Student: The target is Lipoprotein LpqN from Actinomycetota, and the binder is a minibinder of 66 residues. How does the starting design sit?
Target sequence: MSRRGFRLLAAASAAVVAASACGTEPPDYRAVWSTSSSPTSTTPADGEEPVPIALYLERQGVAGQTVPPDKLTDLTVSFPTPKGWQPYFNTNFAPGTRVIARGDTYPIAMLVVLKLTGQFDPREAVKHGYVDAEMSQNFKRLNASMDDFKGFPSAMIEGSYDLNGERMHSYNRIVIATGAPPENQRYLVQFTVTGYADKAVEDSTDIEEIIRGFTVSVPKS
Starting binder: MPRRVRLSEPFIGQAKSMGPYTLITAIDDDTDEEITGWFYLYQDDDGTYYLRDSDGDEYEVEVVDD

Modelled complex:
């Protein structure tokens, strides 16, 4: 979606407000701008501010460091590569991100693992697991679950959204995993599979293979 | 004025509909430093790309070759 220099005020996300208001949260913009009339009432109630899980963890004093999934020794995190897909490497993906794609753009699967340092409540953290997806433009939830995944706290959300004139579909799963004793190291695992909504039937066999084969487990000795 | 960062064209081709927020390493156009963070990548009507972080701050993207 484009913005027109905000002739129209404008905000679509988590920010609005007069910058001159001392002590006021930064504006939700466009929703946000600024935009010449009252902002829409998409602002959540106090204490229910839409905060992505990574920002929530940062506010808890938790630090995260990316780890390549194939370098983990106390946790196994993997997904299969269907025929015709290949690894994709690029400097702009954060170090340690694992990406596979079929073709030049979509469909694509991504896996990020962060080693977490600091104390936090995993059950509270996963409540923030939908925020990133729901902030996408014109997001429509198709499926969601906060059931544990493979014995770990988790959030999954699947939906469609608009990007640059295209309708997209994504499957998003986060897992707060705990690695093998004695360290009991905590990890944030983010797994995303994205494709064009109008190719869902054509892509479904490969995407289902990837999702069905995604796993997080403590390795056996 | 939004800060400007650089992303490579091949990355943009793979990334530009990857919502939700994705962990991206962008290159600060003024300092050449790498900024790794959670961003949402999107494109305006005029074709310009932007990154938005979890605080709602935006970065204008200059698309470069590898």
């Amino acid at each position: 979606m484009s913005r027109r220099g905000f002739r129209l005020l404008a905000a679509a996300s988590a920010a609005v407000v007069a910058a001159s208001a001392c002590g006021t949260e930064p504006p939700d913009y466009r929703a946000v701008w600024s935009t010449s009339s009252s902002p829409t009432s998409t602002t959540p109630a106090d204490g229910e501010e839409p905060v992505p899980i990574a920002l929530y963890l940062e506010r808890q004093g938790v630090a995260g460091q990316t780890v390549p999934p194939d370098k983990l020794t106390d946790l196994t995190v993997s997904f299969p590569t269907p025929k015709g897909w290949q690894p994709y490497f690029n400097t702009n993906f954060a170090p340690g991100t694992r990406v596979i794609a079929r073709g030049d753009t979509y469909p694509i699967a991504m896996l990020v693992v962060l080693k977490l340092t600091g104390q936090f409540d995993p059950r509270e953290a996963v409540k923030h697991g939908y925020v990133d997806a729901e902030m996408s433009q014109n997001f429509k939830r198709l499926n969601a679950s906060m059931d544990d995944f493979k014995g770990f706290p988790s959030a999954m959300i699947e939906g469609s959204y608009d990007l640059n004139g295209e309708r997209m579909h994504s499957y998003n799963r986060i897992v707060i995993a705990t690695g093998a004793p004695p360290e009991n190291q905590r990890y944030l695992v983010q797994f995303t599979v994205t494709g064009y909504a109008d190719k869902a039937v054509e892509d479904s066999t490969d995407i289902e293979e990837i999702i069905r084969g995604f796993t997080v487990s403590v390795p056996k000795s | 004025m939004p800060r400007r960062v650089r992303l490579s064209e091949p990355f943009i081709g793979q990334a530009k509909s990857m919502g939700p927020y994705t962990l991206i390493t962008a290159i600060d156009d003024d300092t050449d430093e790498e900024i790794t963070g959670w961003f949402y990548l999107y494109q305006d009507d005029d074709g310009t790309y932007y990154l938005r972080d979890s605080d709602g701050d935006e970065y204008e993207v200059e698309v470069v070759d590898d």

Tutor: The binder's first helix and first two strands carry most of the modelled interface. Binder Phe11 lies against target Asn90, Asn92 and Phe93, and binder Met18 against Phe93 and Met110. In strand 2, binder Thr25 pairs backbone to backbone with target Asn92, while Tyr21 rests on Pro52 and Asp132. From strand 3, binder Trp38 covers target Ala54, Leu114 and Gln190. Structures and binding outcomes alike are computed here, not measured.

Student: Binder Gly19 is in the loop after helix 1, and its backbone hydrogen-bonds to target Tyr161. Say we engineer G19K into the binder. Gain, loss, or no real change in binding?

Tutor: No real change is predicted, so the parent sequence stays as it is. Lys19 now lies against target Thr192 and the Tyr161 hydrogen bond is gone, in a pose that shifts. Perhaps the long side chain's new contact roughly pays for the lost one.

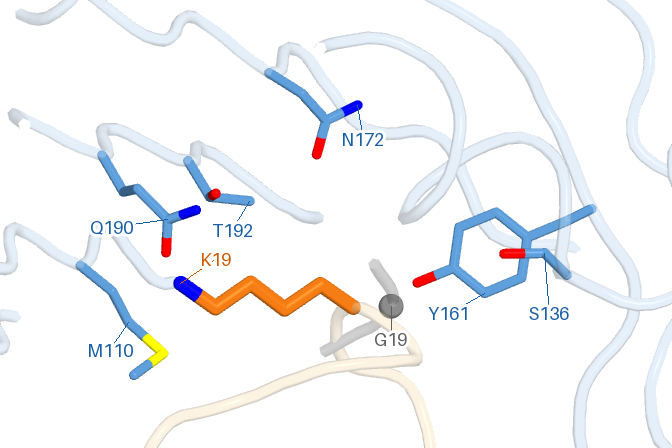
Close-up of G19K, with the old side chain in gray, the new one in orange and target residues in blue, among them Tyr161, Gln190 and Thr192. These views use one predicted model apiece and draw its polar contacts as dashes; the text counts only contacts that most of the models share.

Student: Binder Ile24, in strand 2, only grazes target Asn92. What's the verdict on I24N?

Tutor: Unfavourable, with weaker binding predicted; the parent sequence is kept. The model doesn't place this candidate reliably, so Asn24's contacts can't be read. Since Ile24 does so little at the interface, the loss may come from putting a polar side chain where the binder's own fold prefers a greasy one.

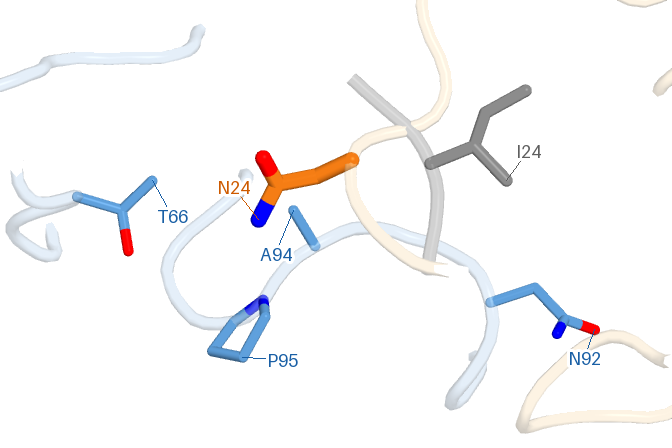
Close-up of I24N, laid onto the earlier design's pose, with target Thr66, Asn92, Ala94 and Pro95.

Student: Now a pair, I24S/D44W. Ile24 is the same lightly touching residue, and binder Asp44, in strand 3, has no steady contact with the target. True or false: relative to the parent sequence, I24S/D44W would favor binding.

Tutor: False; it is predicted to disfavor binding, and the parent sequence stands. Again there is no dependable pose, so neither new residue has contacts to describe. Serine is small and polar like asparagine, which may hurt position 24 in the same way, but the tryptophan came along with it and the blame can't be divided.

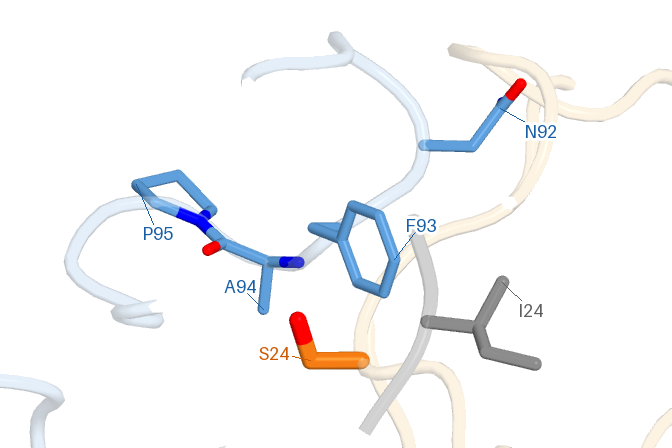
Close-up of I24S, laid onto the earlier design's pose, with target Asn92, Phe93, Ala94 and Pro95.

Student: Take Asp44 by itself, then, still without a steady target contact. How would binding shift if the binder took on D44E?

Tutor: It would probably not shift, by the prediction, and the parent sequence is unchanged. Glu44 finds no steady target contact either. The pose moves a little: binder Met18 gains target Thr192 and Trp38 loses Leu114. Keeping the negative charge at a position away from the target plausibly changes little.

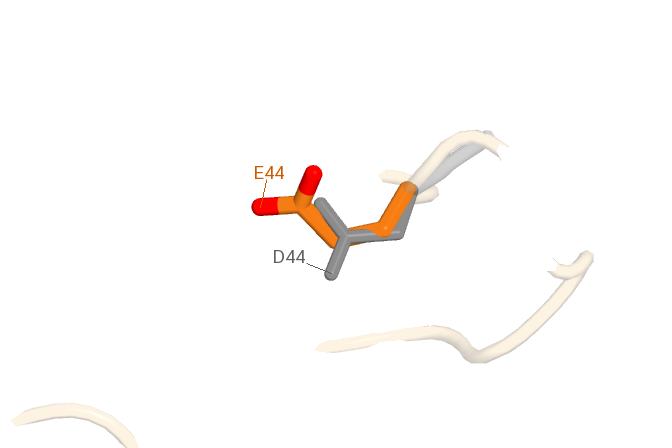
Close-up of D44E, with the old binder laid onto the new pose and no target residue close enough to be drawn.

Student: The next candidate is M18H/G19Y. Met18, near the end of helix 1, sits on target Phe93 and Met110, and Gly19's backbone bonds to Tyr161. Does the binder attach to the target better than before with both swaps?

Tutor: No, it is predicted to attach less well, so the parent sequence carries on. The new contacts are too uncertain to describe. Histidine is more polar than methionine and may suit the greasy Phe93 and Met110 less, but tyrosine arrived next door at the same time, so neither swap can be singled out.

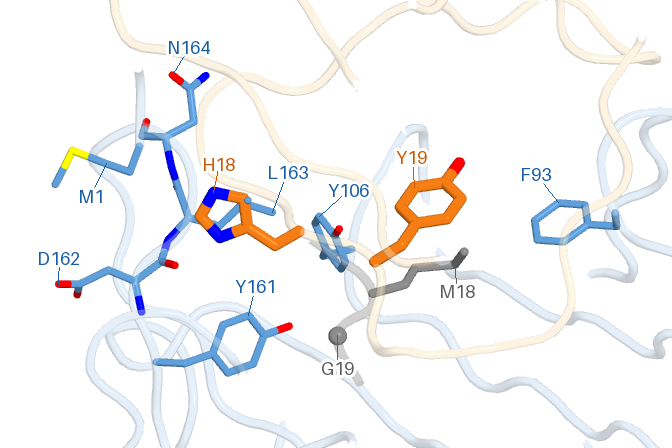
Close-up of M18H and G19Y, laid onto the earlier design's pose, with target Phe93, Tyr106, Tyr161 and Asn164 among the residues drawn.

Student: Binder Trp38, in strand 3, covers target Ala54, Leu114 and Gln190. In which direction does W38F push binding?

Tutor: Upward, and by a large margin in the prediction. W38F becomes part of the parent sequence. Phe38 keeps Ala54 and Leu114 but gives up Gln190, and as the pose shifts, binder Gln14 picks up target Tyr106. A likely reason is size: the smaller ring still covers the greasy residues while asking for less room.

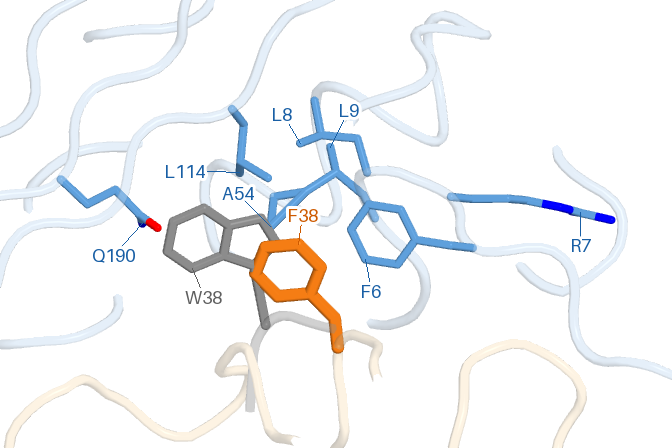
Close-up of W38F, with target Ala54, Leu114 and Gln190 among the residues drawn.

Student: With Phe38 in place, Gly19 now just brushes target Asp132. Say we engineer G19K into this new parent sequence. Gain, loss, or no real change?

Tutor: Loss, and a large one by prediction, so glycine stays. Lys19 lightly touches Asp132 and Thr192. Binder Ser8 gains a hydrogen bond to Asn92, but Pro10 lets go of Thr105 and Gln14 of Tyr106. Those small trades don't really explain so large a drop, least of all when the same swap was neutral in the earlier background.

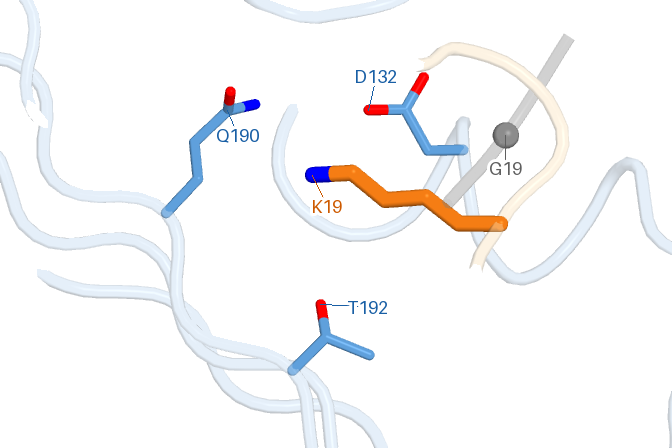
Close-up of G19K in the newer background, with target Asp132, Gln190 and Thr192.

Student: Binder Gln14, in the middle of helix 1, lies against target Tyr106 and Ile108, and its backbone hydrogen-bonds to Tyr106. What's the verdict on Q14H?

Tutor: Unfavourable, with much weaker binding predicted; Gln14 remains. No trustworthy pose comes with this candidate, so His14's contacts are unknown and the cause stays open. What it does suggest is that position 14 is sensitive.

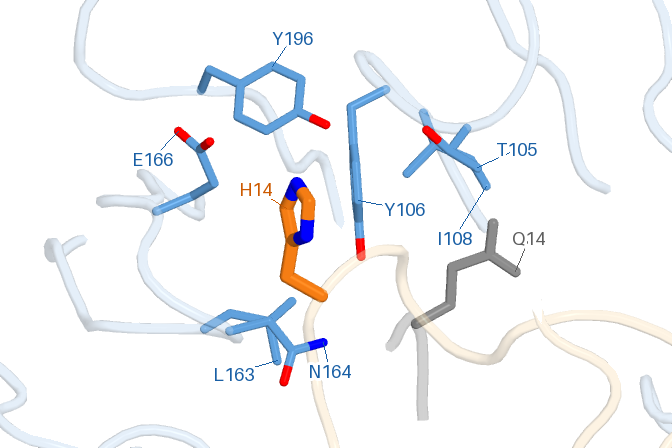
Close-up of Q14H, laid onto the earlier design's pose, with target Thr105, Tyr106, Ile108 and Leu163 among the residues drawn.

Student: Next, F11L/P20K. Phe11, early in helix 1, presses on target Asn92 and Phe93, and Pro20, in the loop, rests on Asp132 and Met135. True or false: relative to the parent sequence, this pair would favor binding.

Tutor: False; it is predicted to disfavor binding strongly, and both original residues stay. The new side chains have no reliable placement. Leucine lacks the aromatic ring that Phe11 lays on Phe93, which may cost something, but the two swaps came together and their shares are unknown.

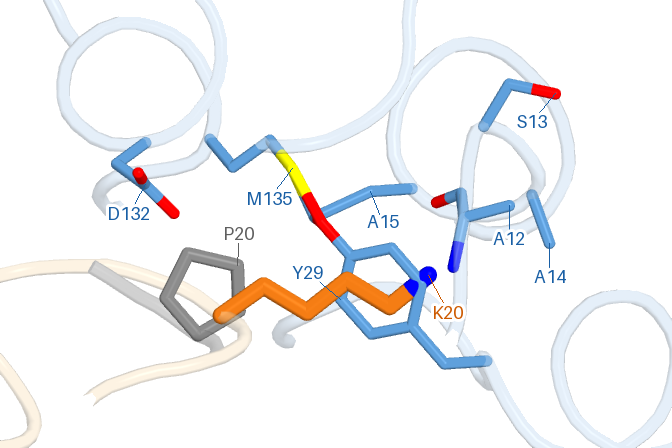
Close-up of P20K, laid onto the earlier design's pose, with target Tyr29, Asp132 and Met135 among the residues drawn.

Student: Binder Gly13 is also in helix 1, and its backbone hydrogen-bonds to target Tyr106. How would binding shift with G13E?

Tutor: It would probably strengthen, a plain gain in the prediction, and G13E joins the parent sequence. Glu13 hydrogen-bonds to target Asn164. Ser8 also gains a bond to Asn92, while Pro10 loses Thr105 and Gln14 loses Ile108. The new bond may help, or the helix may simply be steadier without a flexible glycine; this candidate can't tell the two apart.

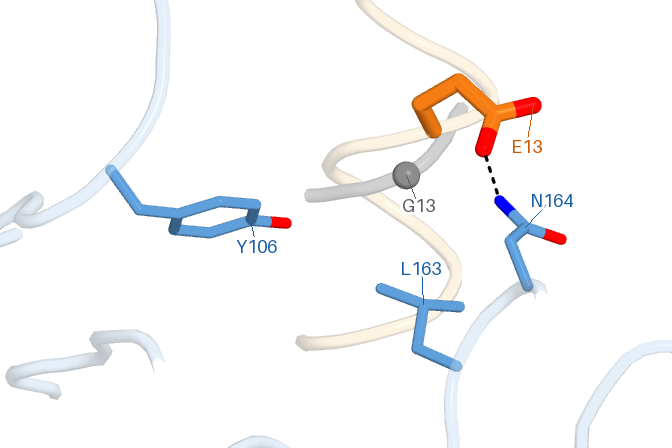
Close-up of G13E, with target Tyr106, Leu163 and Asn164.

Student: What about F38Y/Q43R? Phe38 sits on target Ala54 and Leu114, and binder Gln43, also in strand 3, hardly meets Val32. Does the binder attach better than before?

Tutor: No, less well by prediction, so Phe38 and Gln43 stay. Tyr38 keeps Ala54 and Leu114 and even adds a hydrogen bond to Gln190, while Arg43 has no steady target contact. An extra bond evidently doesn't guarantee a gain. The tyrosine's added polar group may sit poorly in a greasy spot, though the arginine could share the blame.

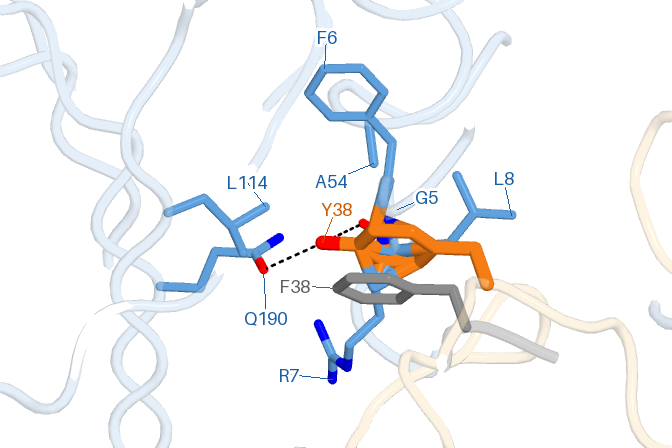
Close-up of F38Y, with target Ala54, Leu114 and Gln190 among the residues drawn.

Student: Back to helix 1 with Q14I/M18Q. In the current parent sequence, Gln14 lies on target Tyr88 and Met18 on Met110. In which direction does the pair push binding?

Tutor: Upward, with a large predicted gain, and both swaps enter the parent sequence. Ile14 now touches target Tyr88, Phe93, Thr105, Ile108 and Met110. Gln18 keeps Met110 and adds Thr192, with a hydrogen bond to it. The likely logic is matched polarity, greasy against greasy and polar against polar, but the pair was never split, so neither swap can claim the credit.

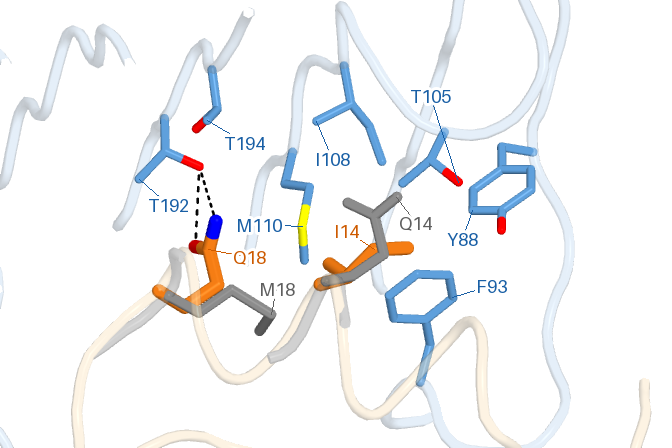
Close-up of Q14I and M18Q, with target Tyr88, Phe93, Ile108, Met110 and Thr192 among the residues drawn.

Student: Glu13 now hydrogen-bonds to target Asn164, and its backbone bonds to Tyr106. Say we engineer E13A. Gain, loss, or no real change?

Tutor: No real change is predicted, and Glu13 is retained. Ala13 only skims Tyr106, Leu163 and Asn164, and contacts elsewhere reshuffle as the pose shifts. So the Asn164 bond seems to matter little here, which fits the idea that the earlier gain owed something to removing glycine from the helix.

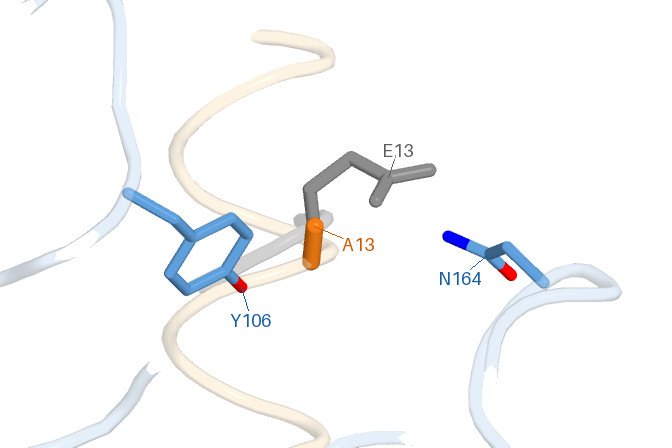
Close-up of E13A, with target Tyr106 and Asn164.

Student: Consider R6L/K16R. Arg6, in strand 1, uses its backbone to bond target Asn92. Lys16, in helix 1, lies on Trp33 and Leu163 and hydrogen-bonds to Asn164. What's the verdict?

Tutor: Neutral. Binding is predicted to be unchanged, and the parent sequence stays put. Leu6 keeps the backbone bond to Asn92, as a side-chain swap can allow. Arg16 keeps Asn164 but loses Trp33 and Leu163; it preserves the positive charge, which may be enough.

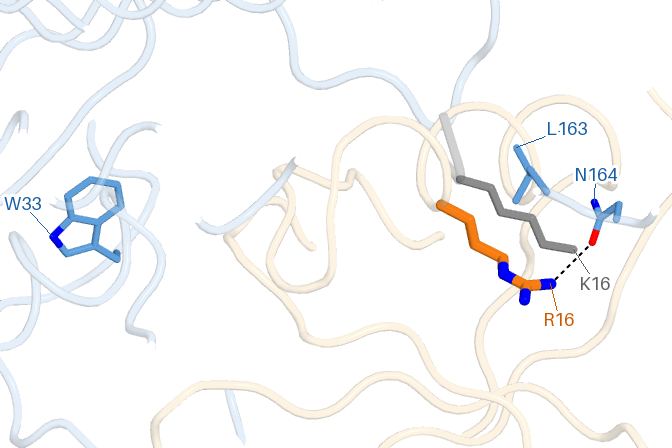
Close-up of K16R, with target Trp33, Leu163 and Asn164.

Student: Binder Tyr21, in strand 2, now covers target Pro52, Ala54 and Leu55, and both touches and hydrogen-bonds to Glu58. True or false: Y21R would favor binding.

Tutor: False; it is predicted to disfavor binding by a wide margin, so Tyr21 stays. Arg21 forms a salt bridge with Glu58 but otherwise keeps only Leu55. Pairing opposite charges apparently doesn't make up for losing the aromatic ring's broad cover over Pro52 and Ala54.

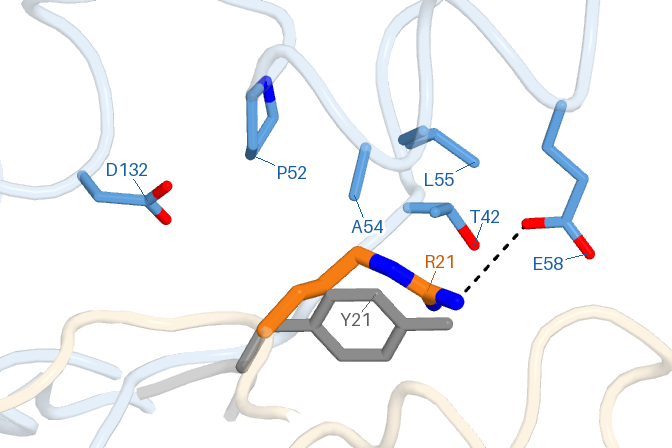
Close-up of Y21R, with target Pro52, Ala54, Leu55 and Glu58 among the residues drawn.

Student: Another helix 1 pair is F11N/Q18Y. Phe11 is on target Asn92 and Phe93, and Gln18 is on Met110 and Thr192, with a hydrogen bond to Thr192. How would binding shift?

Tutor: It would likely weaken, and greatly, according to the prediction; both residues are kept. The modelled pose is too unsure to give contacts. Asparagine offers Phe93 no greasy surface, a plausible cost, but Tyr18 also displaces a well-placed glutamine, so the loss belongs to the pair.

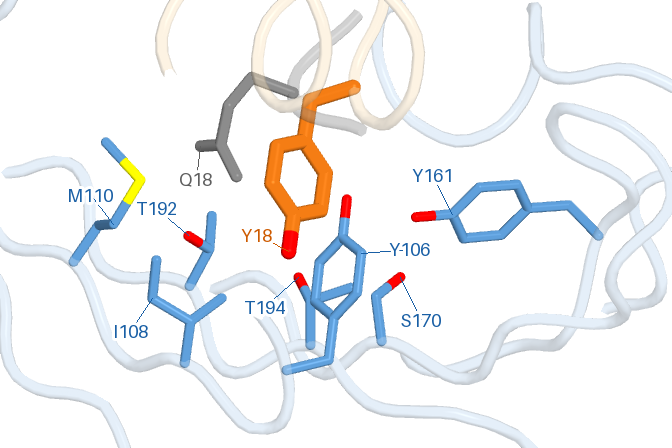
Close-up of Q18Y, laid onto the earlier design's pose, with target Ile108, Met110, Tyr161 and Thr192 among the residues drawn.

Student: At the edge, Tyr42 in strand 3 touches target Pro27 and Tyr29, and Arg52 in strand 4 touches Pro26. Does the binder attach better with Y42F/R52K?

Tutor: About as before, by prediction, so the parent sequence holds. Neither Phe42 nor Lys52 keeps a steady target contact, yet little is lost. Both swaps are mild, one aromatic for another and one positive charge for another, and these edge contacts probably contribute little.

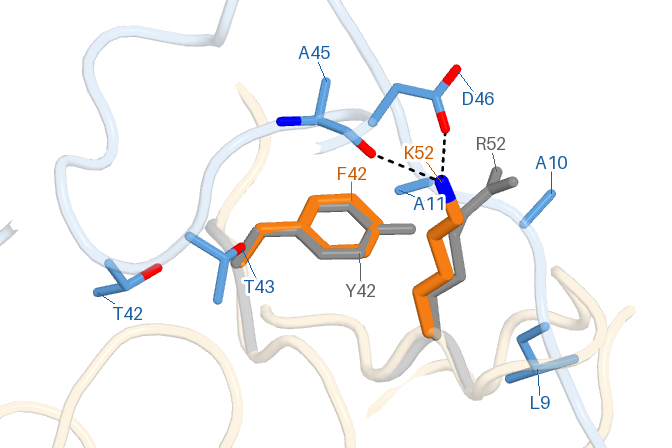
Close-up of Y42F and R52K, with the old binder laid onto the new pose and target Leu9, Ala10, Thr42 and Asp46 among the residues drawn.

Student: Binder Ser54, in a loop, hydrogen-bonds to target Glu58. In which direction does S54A push binding?

Tutor: Nowhere; it is predicted to stay put, and Ser54 remains. Ala54 only skims target Leu55 and Glu58, without the bond. That single polar contact seems to be worth little, perhaps because Tyr21 already bonds to Glu58.

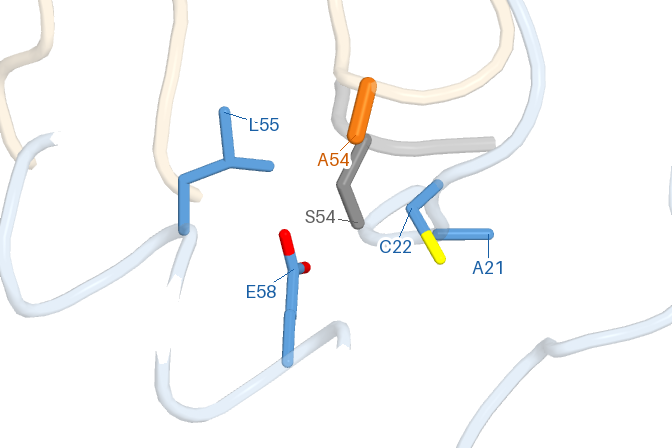
Close-up of S54A, with target Ala21, Cys22, Leu55 and Glu58.

Student: Which sequence comes out best overall?

Tutor: The parent sequence carrying W38F, G13E, Q14I and M18Q, which is predicted to bind far better than the start.
Final binder: MPRRVRLSEPFIEIAKSQGPYTLITAIDDDTDEEITGFFYLYQDDDGTYYLRDSDGDEYEVEVVDD

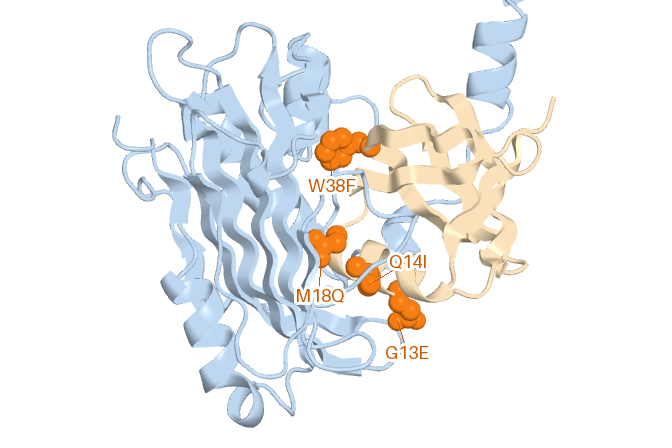
The whole final complex, with the target in pale blue, the binder in pale orange and the side chains that differ from the start as orange spheres.

Student: So what does this target want from a binder?

Tutor: The predictions favor greasy and aromatic side chains at the center. Position 38 wants a phenylalanine over target Ala54 and Leu114: tryptophan does worse, and tyrosine also lost, though alongside Q43R. Position 21 wants its tyrosine over Pro52, Ala54 and Leu55, and a charged arginine there is costly. Phe11 looks worth keeping against Phe93, although both of its replacements came with a second swap.

Isoleucine at 14 and glutamine at 18 work as a pair, the first among Tyr88, Phe93, Ile108 and Met110, the second reaching Thr192. Position 13 prefers glutamate to glycine, and alanine serves about as well as glutamate. Avoid polar residues at 24, even though it hardly touches the target, and leave Gly19 alone, since lysine there ranges from neutral to very harmful. Positions 44 and 54 tolerate the mild swaps tried, as do the pairs 6 with 16 and 42 with 52. Above all, a new hydrogen bond or salt bridge isn't predicted to rescue a candidate that gives up good greasy contact.